# Design review: a minibinder for 3-dehydroquinate dehydratase

The binder covers an exposed β-strand edge on an Actinomycetes 3-dehydroquinate dehydratase, along with the neighboring loops and helices. All structures and binding outcomes here are computed, and none has been measured.

Target sequence: MVLSGPNLNFLGRREPGLYGDVTLDQIGERVATEATRLGMTADFRQSNSESELVDAAQEAMSAFDAVIINPAGLSFTSIPLRDALAMLPVPVIEVHITNIMARPAEYLHHSHISPIATAVIMGAGAHGYELALQQAAHLAAEKH

Starting binder sequence: GSKLEIFELGNDVVTIVDRPYQLVILFFDKDDYEDTEELKEVIVYFVHYFDPIEDAPEIVDRVL

This is the structural model for those sequences.
């Protein structure tokens, strides 16, 4: 399962100079292609709703082999999402397009997801989702 | 224990903090920093955020 949090549906639409012109739909296509290359299937979702993301994380209790999440702003505010991810019996991989640690605002340095994540990937742009898929495939292979 | 790998890849400095139960990969864009000394300090700070690796300053100095 690949989850994208609030506002990521506007990626590449308003600020192409900041993140390039890569849209979330293009990331979804790259994710599908990379998952197929790795012998996996990807379920790619985006929501602006904390409760929808919590419900999606709970669905991964039994239906998925890993969760890849870009929590966006919910990284810094959502204990409910953190708790839902922390209870999962599968790897949780946190991804950020930018290196949020390199940004000046102090609250951006304290993700609630990072302490419970199996892996953290920051600042690789859209490629970070592909790196996360590769790590998910590696961790799945170790279980077998 | 924890391992630290740092290397340059194009205009990025890639920092890998390999912890027993968590892999952390951080990409630092050299263009975001005024000079190499600022970049070194930032890298050490964020490595220590995830894992208090004592020789992180020495490893960063060796690479950069």
């Amino acid at each position: 399962m690949v989850l994208s949090g609030p506002n990521l549906n506007f990626l590449g639409r308003r600020e192409p100079g900041l993140y390039g012109d890569v849209t979330l739909d293009q990331i979804g296509e790259r994710v599908a292609t990379e998952a197929t290359r790795l012998g996996m299937t990807a379920d790619f979702r985006q929501s602006n709703s904390e409760s929808e993301l919590v419900d999606a994380a709970q669905e991964a209790m039994s239906a998925f082999d890993a969760v890849i999440i870009n929590p966006a702003g919910l990284s810094f505010t959502s204990i409910p999402l953190r708790d839902a991810l922390a209870m999962l019996p599968v790897p949780v991989i946190e991804v950020h397009i930018t290196n949020i640690m390199a940004r000046p605002a102090e609250y951006l340095h304290h993700s609630h997801i990072s302490p419970i994540a199996t892996a953290v990937i920051m600042g690789a742009g859209a490629h970070g989702y592909e790196l996360a898929l590769q790590q998910a495939a590696h961790l799945a292979a170790e279980k077998h | 224990g924890s391992k630290l790998e740092i290397f340059e890849l194009g205009n990025d400095v890639v920092t890998i903090v390999d912890r027993p139960y968590q892999l952390v990969i951080l990409f630092f864009d050299k263009d975001d920093y005024e000079d190499t000394e600022e970049l070194k300090e930032v890298i050490v700070y964020f490595v220590h955020y995830f894992d208090p690796i004592e020789d992180a300053p020495e490893i960063v100095d060796r690479v950069l």

The binder's third strand pairs with this edge, with Leu23, Ile25 and Phe27 making backbone hydrogen bonds to target Thr118, Val120 and Met122. Alongside, its first helix sets Phe46, Tyr49 and Phe50 against target Met101. Each round alters the parent sequence, meaning the best design so far, and changes carry forward only where stated.

## Round 1: I25L, F28E, F46Y

Binder Ile25 packs against target Ile121, binder Phe28 grazes target Asn99, and binder Phe46 rests on target Met101 and His109. The variant's predicted binding falls far below the parent's. No reliable bound arrangement emerges, so the effects of altered branching, a new charge and an added hydroxyl cannot be separated.

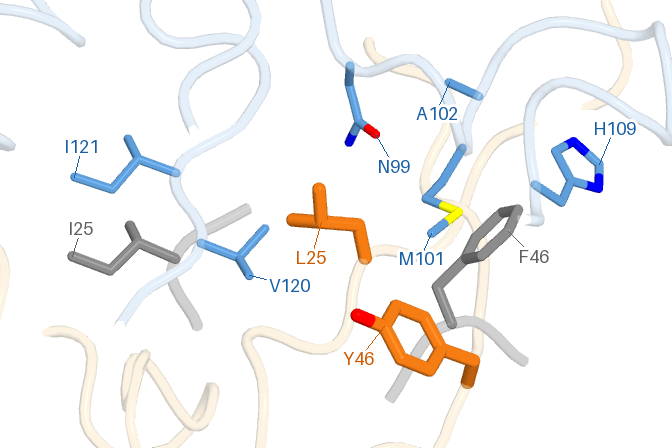
I25L and F46Y are overlaid on the parent's pose, with old side chains gray, new ones orange, and target Asn99, Met101, Ala102, His109, Val120 and Ile121 blue. Dashes in these pictures mark polar contacts in a single prediction; only those that persist from model to model count as bonds in the text.

## Round 2: Q22I, F27R, F28N

Binder Gln22 hydrogen-bonds to the target backbone at Ser114 and Ala117. Binder Phe27 lies against target Gly123, Ala124 and Leu131, while its neighbor Phe28 brushes target Asn99. The takeaway is that predicted binding deteriorates sharply. The binder cannot be placed with confidence, plausibly because isoleucine lacks glutamine's hydrogen-bonding amide and arginine brings charge to a nonpolar patch.

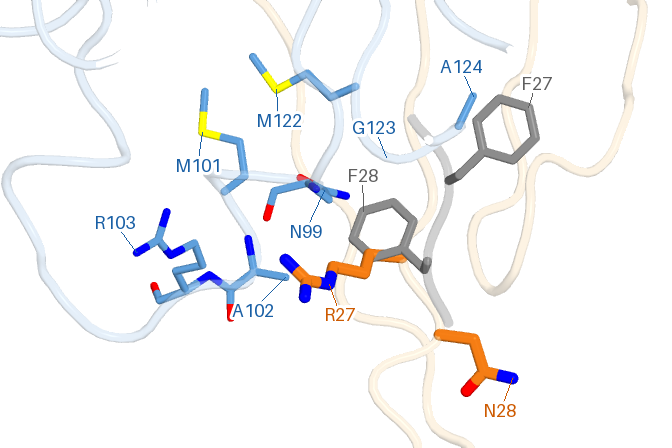
F27R and F28N are overlaid on the parent's pose near target Asn99, Met122, Gly123 and Ala124.

## Round 3: Q22Y, F27Y

Tyrosines replace binder Gln22, which bonds to the target backbone, and Phe27, which reaches target Leu131. If these changes go ahead, the parent is expected to remain the better binder. Binder Tyr22 only skims target Ala117 and Thr118, and binder Tyr27 keeps its backbone bonds but loses target Leu131. Either loss could explain the decline.

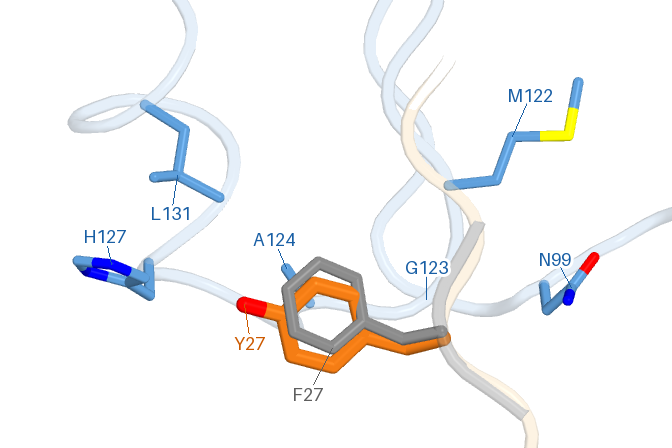
F27Y is shown with target Asn99, Met122, Gly123, Ala124, His127 and Leu131.

## Round 4: D12Y, Y21E

Binder Asp12 has no consistent target contact, and Tyr21, in a binder loop, grazes target Thr118. With these changes, the model suggests the binder may well bind much as before. Binder Tyr12 brushes target Gly123 and binder Glu21 brushes target Thr118, contacts probably too light to matter much.

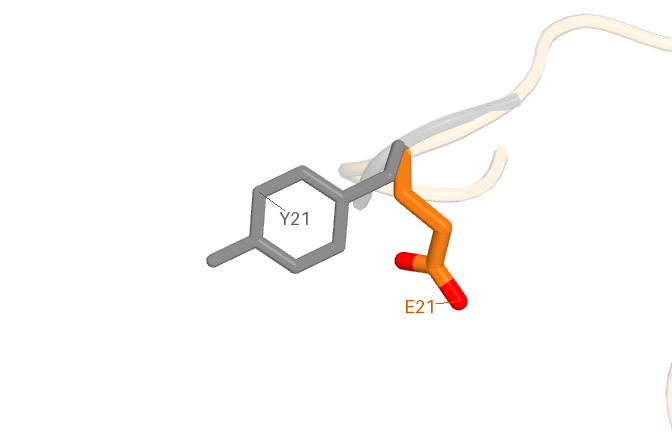
Y21E is shown, with no target residue near enough to draw.

## Round 5: Y21K, F46W

Binder Tyr21 lightly touches target Thr118, while binder Phe46 packs against target Met101 and His109. This variant outperforms the parent in predicted binding. Binder Trp46 keeps both partners and adds a hydrogen bond to the target's Met101 backbone, while binder Lys21 only grazes the target. The indole NH, a donor that phenylalanine lacks, may help, although neither change is tested alone. Both carry forward.

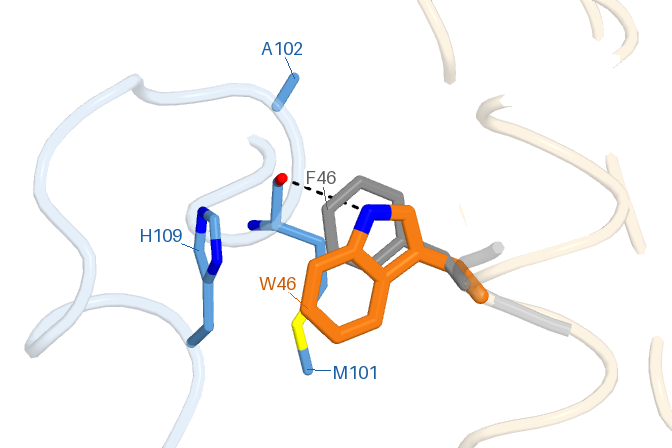
F46W is shown with target Met101, Ala102 and His109.

## Round 6: T15V, V17L, W46Q

Thr15 and Val17, on the binder's second strand, make no lasting target contact, whereas binder Trp46 engages target Met101 and His109. The upshot is a steep fall in predicted binding, with no dependable complex. Lost ring packing or a disturbed second strand could be responsible.

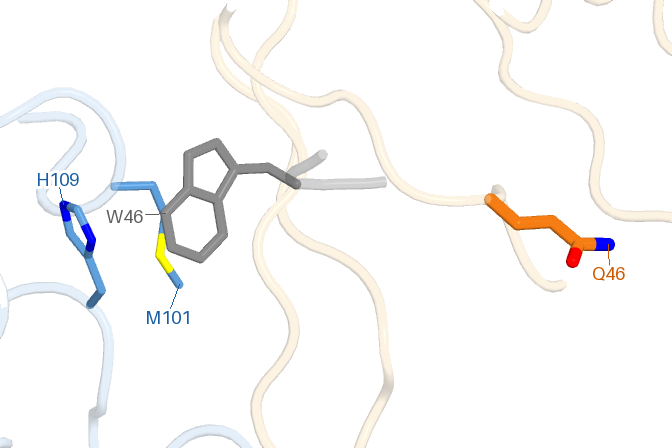
W46Q is overlaid on the parent's pose beside target Met101 and His109.

## Round 7: L26E, F27Q

Binder Leu26 rests on target Met122, and binder Phe27 covers target Gly123, Ala124 and Leu131. Should these changes go ahead, the parent is predicted to be by far the better binder. The variant's placement is uncertain, but a carboxylate and an amide are probably poor partners for this largely nonpolar surface.

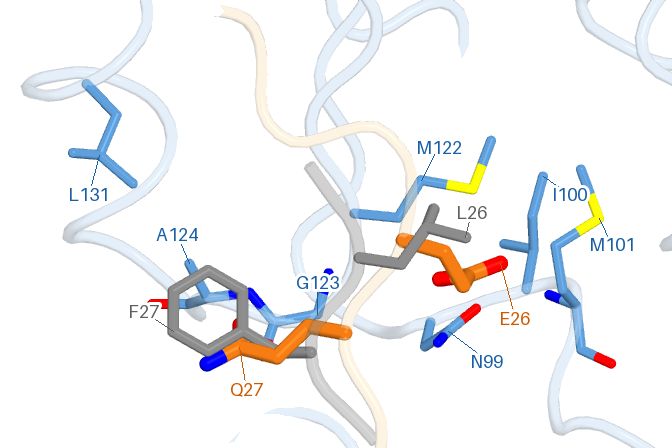
L26E and F27Q are overlaid on the parent's pose near target Met101, Met122, Gly123, Ala124 and Leu131.

## Round 8: Q22L, L23Y

Binder Gln22 bonds to target Ser114 and Ala117, while binder Leu23 pairs with the target strand and leans on target Gln135. With these changes, the binder is expected to bind less avidly. Binder Tyr23 preserves its predecessor's contacts, but Leu22 trades hydrogen bonds for glancing touches from target Ala117 to Val120. The missing amide is the likelier cause.

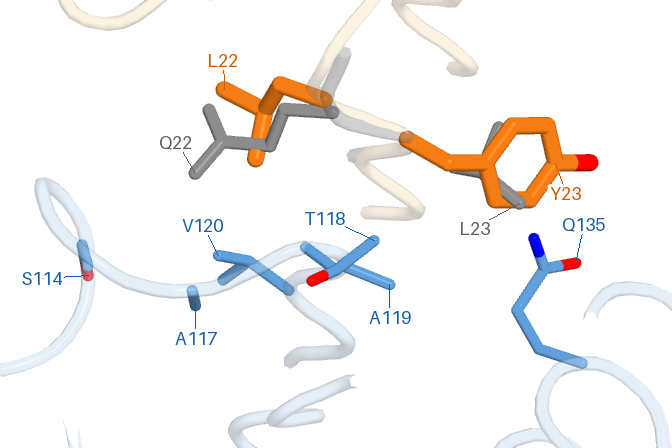
Q22L and L23Y are shown with target Ser114, Ala117, Thr118, Val120 and Gln135.

## Round 9: K21L, Y33R

Both positions lie in binder loops, where Lys21 grazes target Ala117 and Thr118 and Tyr33 grazes target Ala102. The variant underperforms the parent in computed binding. Binder Leu21 still brushes target Thr118, and binder Arg33 brushes target Ala102, so the contacts leave the decline unexplained.

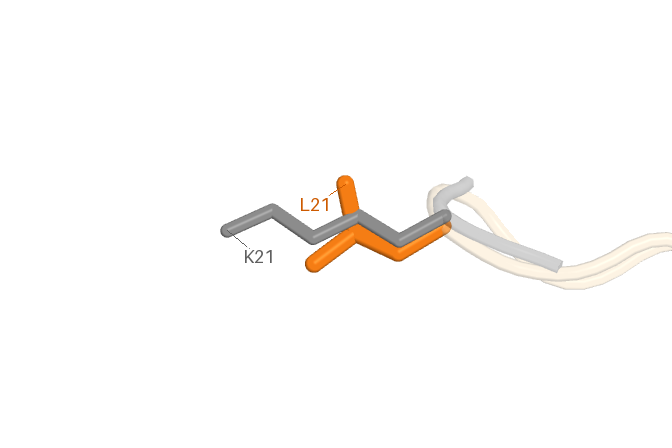
K21L is shown, with no target residue in drawing range.

## Round 10: V17L, D18E

Val17 and Asp18 sit on the binder's second strand, neither in steady contact with the target. The takeaway is that predicted binding improves. The new side chains also stay off the interface, yet binder Leu26 gains packing with target Met101, binder Val42 meets target Pro104, and binder Tyr33 bonds to the target's Ala102 backbone. Binder Tyr49 loses target Met101. The benefit is probably indirect, through a shift in how the binder sits. Both changes carry forward.

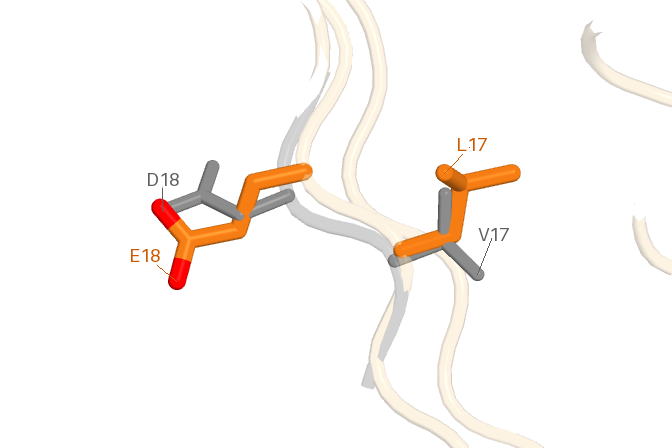
V17L and D18E are shown, with no target residue close enough to include.

## Round 11: K21Y, W46Q

Binder Lys21 skims target Thr118, and binder Trp46 now packs against target Met101 and His110 while bonding to the former's backbone. If this pair goes ahead, the parent is predicted to bind far better. No trustworthy complex forms. Removing the indole may be costly in this setting, though the loop change could contribute.

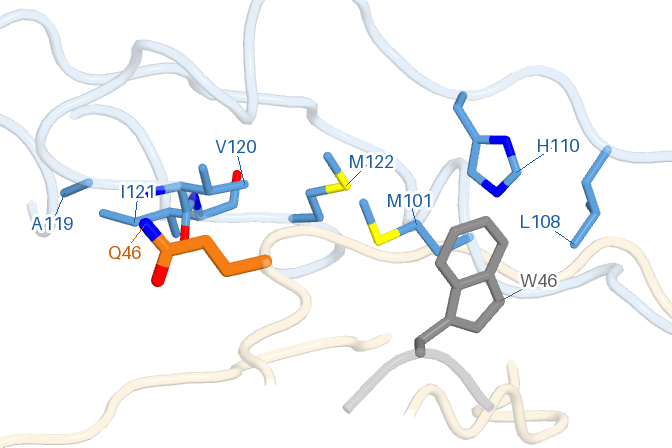
W46Q is overlaid on the parent's pose near target Met101, Leu108, His110 and Met122.

## Round 12: F27I, Y49H

Binder Phe27 reaches target Leu131 and bonds through its backbone to target Asn99, while binder Tyr49 rests on target His110. With these changes, the modelled binder holds the target less avidly. Binder Ile27 loses both of those contacts, and binder His49 instead engages target Met101 and the His109 backbone. Binder Leu26 and Tyr33 also let go of target Met101 and Ala102, respectively. Isoleucine's shorter reach may be part of the cost.

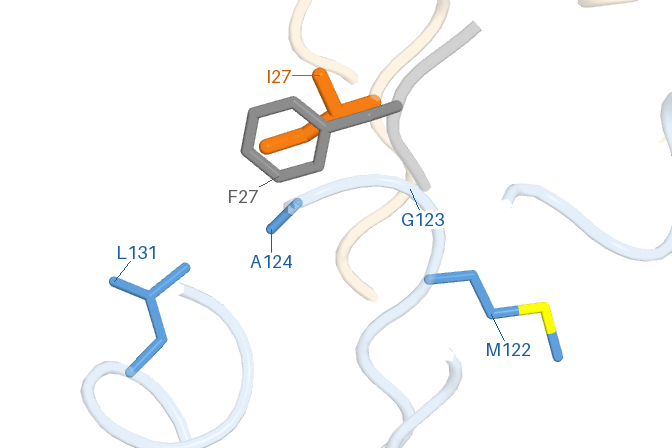
F27I is shown with target Met122, Gly123, Ala124 and Leu131.

## Round 13: L23E, F27L

Binder Leu23 and Phe27 both pair with the target strand, packing against target Gln135 and Leu131, respectively. The variant's predicted binding trails the parent's by a wide margin, with no credible placement. Glutamate is a weaker strand former and leucine is smaller than phenylalanine, so both ends of the pairing may suffer.

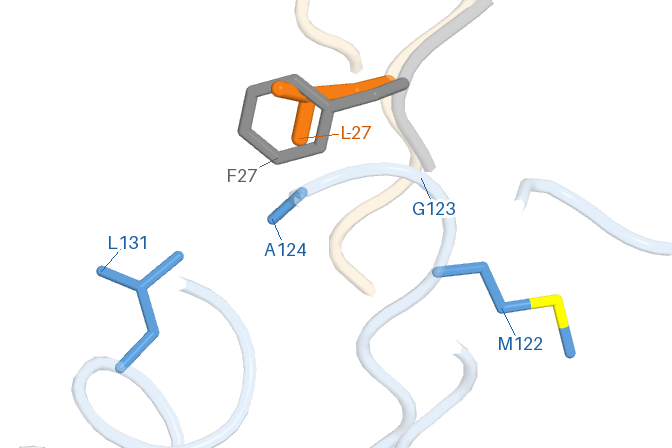
F27L is shown beside target Met122, Gly123, Ala124 and Leu131.

## Round 14: V42A, W46Q, V60A

On the binder's first helix, Val42 touches target Pro104 and Trp46 engages target Met101 and His110. Val60, on its second helix, has no steady target contact. The upshot is stronger predicted binding.

Binder Gln46 packs against target Met101 and hydrogen-bonds to target Asn99, while neither alanine makes lasting contact. Binder Tyr45 gains a bond to target His109, and binder Tyr49 regains target Met101 and the His109 backbone. Binder Leu26 loses target Met101, and binder Tyr33 loses target Ala102. Since W46Q also appears in two large declines, its value probably depends on context, with the smaller alanines perhaps letting the helix settle differently. All three changes carry forward.

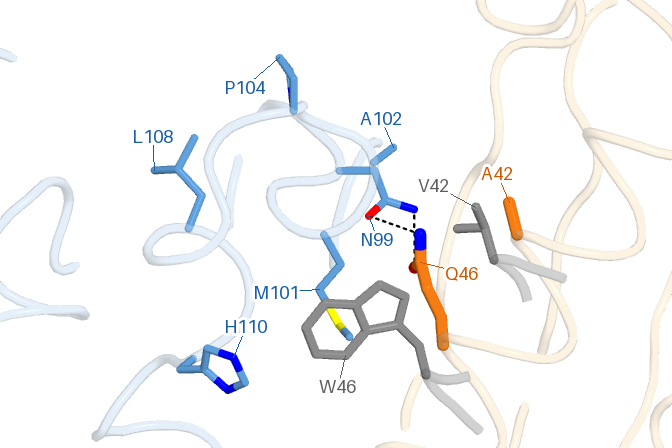
W46Q and V42A are shown with target Asn99, Met101, Ala102, Pro104 and His110.

## Round 15: Q22R, F27T

Binder Gln22 still bonds to target Ser114 and Ala117, and binder Phe27 still reaches target Leu131. If these changes go ahead, the parent is expected to be much the better binder. The model finds no convincing fit. Arginine may be too long to reproduce the amide's bonds, and threonine too small to replace the ring.

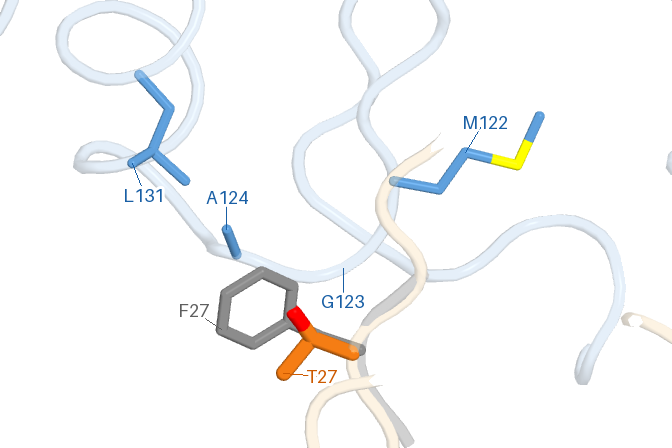
F27T is shown with target Met122, Gly123, Ala124 and Leu131.

## Round 16: Q22V, Y49K

Binder Gln22 bonds to the target backbone, while binder Tyr49 packs against target Met101 and His110 and hydrogen-bonds to target His109 and His110. With this pair, the binder is predicted to bind far less avidly. Its position is unresolved, possibly because valine's side chain cannot hydrogen-bond and lysine offers no flat ring for packing.

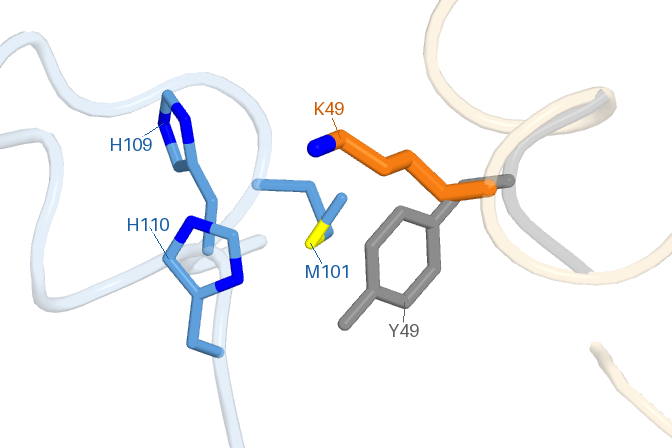
Y49K is shown with target Met101, His109 and His110.

## Round 17: Q22V, F28L, Y49S

Binder Gln22 holds target Ser114 and Ala117, binder Phe28 grazes target Asn99, and binder Tyr49 spans target Met101, His109 and His110. The variant greatly underperforms the parent in predicted binding. No reliable complex is available to inspect, but removing both the amide and the tyrosine ring is again a plausible cause.

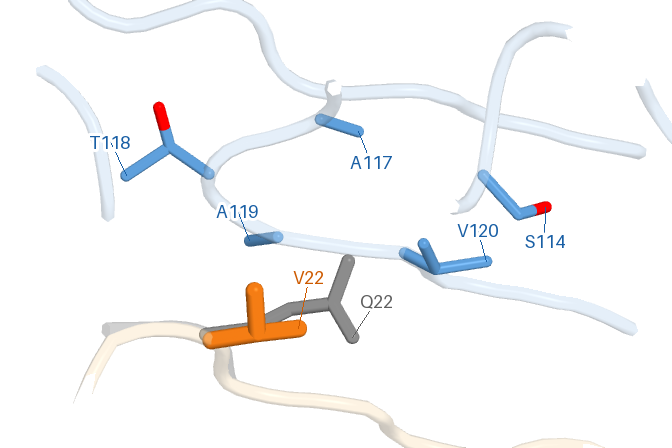
Q22V is shown with target Ser114, Ala117, Thr118, Ala119 and Val120.

## Round 18: K21T, I25F, F27V

Binder Lys21 brushes target Ala117 and Thr118, binder Ile25 packs against target Ile121, and binder Phe27 reaches target Leu131. The takeaway is that predicted binding deteriorates. Strand pairing survives, binder Thr21 remains peripheral, and binder Phe25 picks up the contact with target Leu131 that binder Val27 loses. However, binder Tyr45 and Tyr49 lose target His109 and His110, respectively, suggesting that moving the ring along the strand may unsettle the helix contacts.

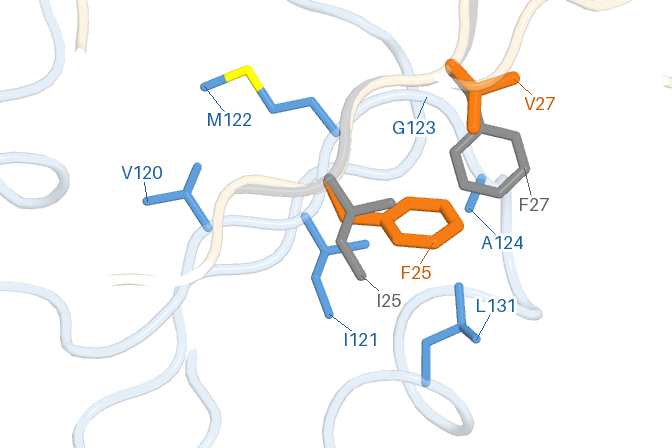
I25F and F27V are shown with target Val120, Ile121, Met122, Gly123, Ala124 and Leu131.

## The resulting design and what the target favors

The best design comes from round 14. It differs from the start by V17L, D18E, Y21K, V42A, F46Q and V60A, and is predicted to bind far better, with a confidently modelled interface.

Final binder sequence: GSKLEIFELGNDVVTILERPKQLVILFFDKDDYEDTEELKEAIVYQVHYFDPIEDAPEIADRVL

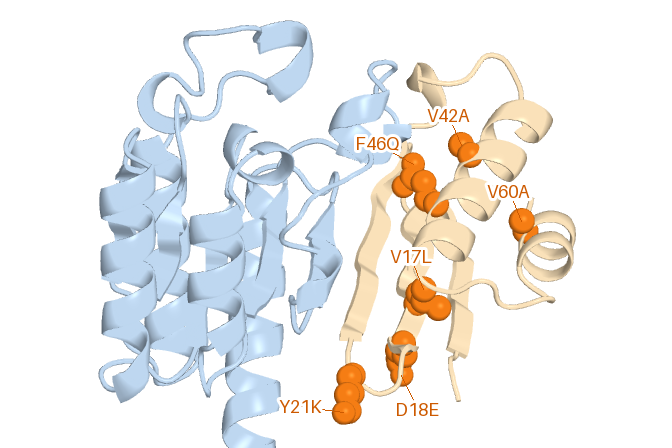
The final complex shows the target in pale blue and the binder in pale orange, with side chains that differ from the start as orange spheres.

The predictions favor a binder strand that pairs with target Thr118, Val120 and Met122 and carries nonpolar side chains at binder positions 23, 25 and 26. At one end they favor binder Gln22, whose amide bonds to the target backbone, and at the other binder Phe27, whose ring reaches target Leu131. Every variant replacing either fares worse, although always alongside other changes.

On the binder helix, they favor Tyr45 and Tyr49 against target His109 and His110, and Phe50 against target Met101 and Val120. Binder position 46 appears to suit a side chain that both packs against target Met101 and makes a hydrogen bond: tryptophan, or glutamine when accompanied by V42A and V60A. Positions away from the interface can also matter.

The predictions argue against charged side chains along the paired strand, loss of the amide at binder position 22, and replacement of binder Phe27 or Tyr49.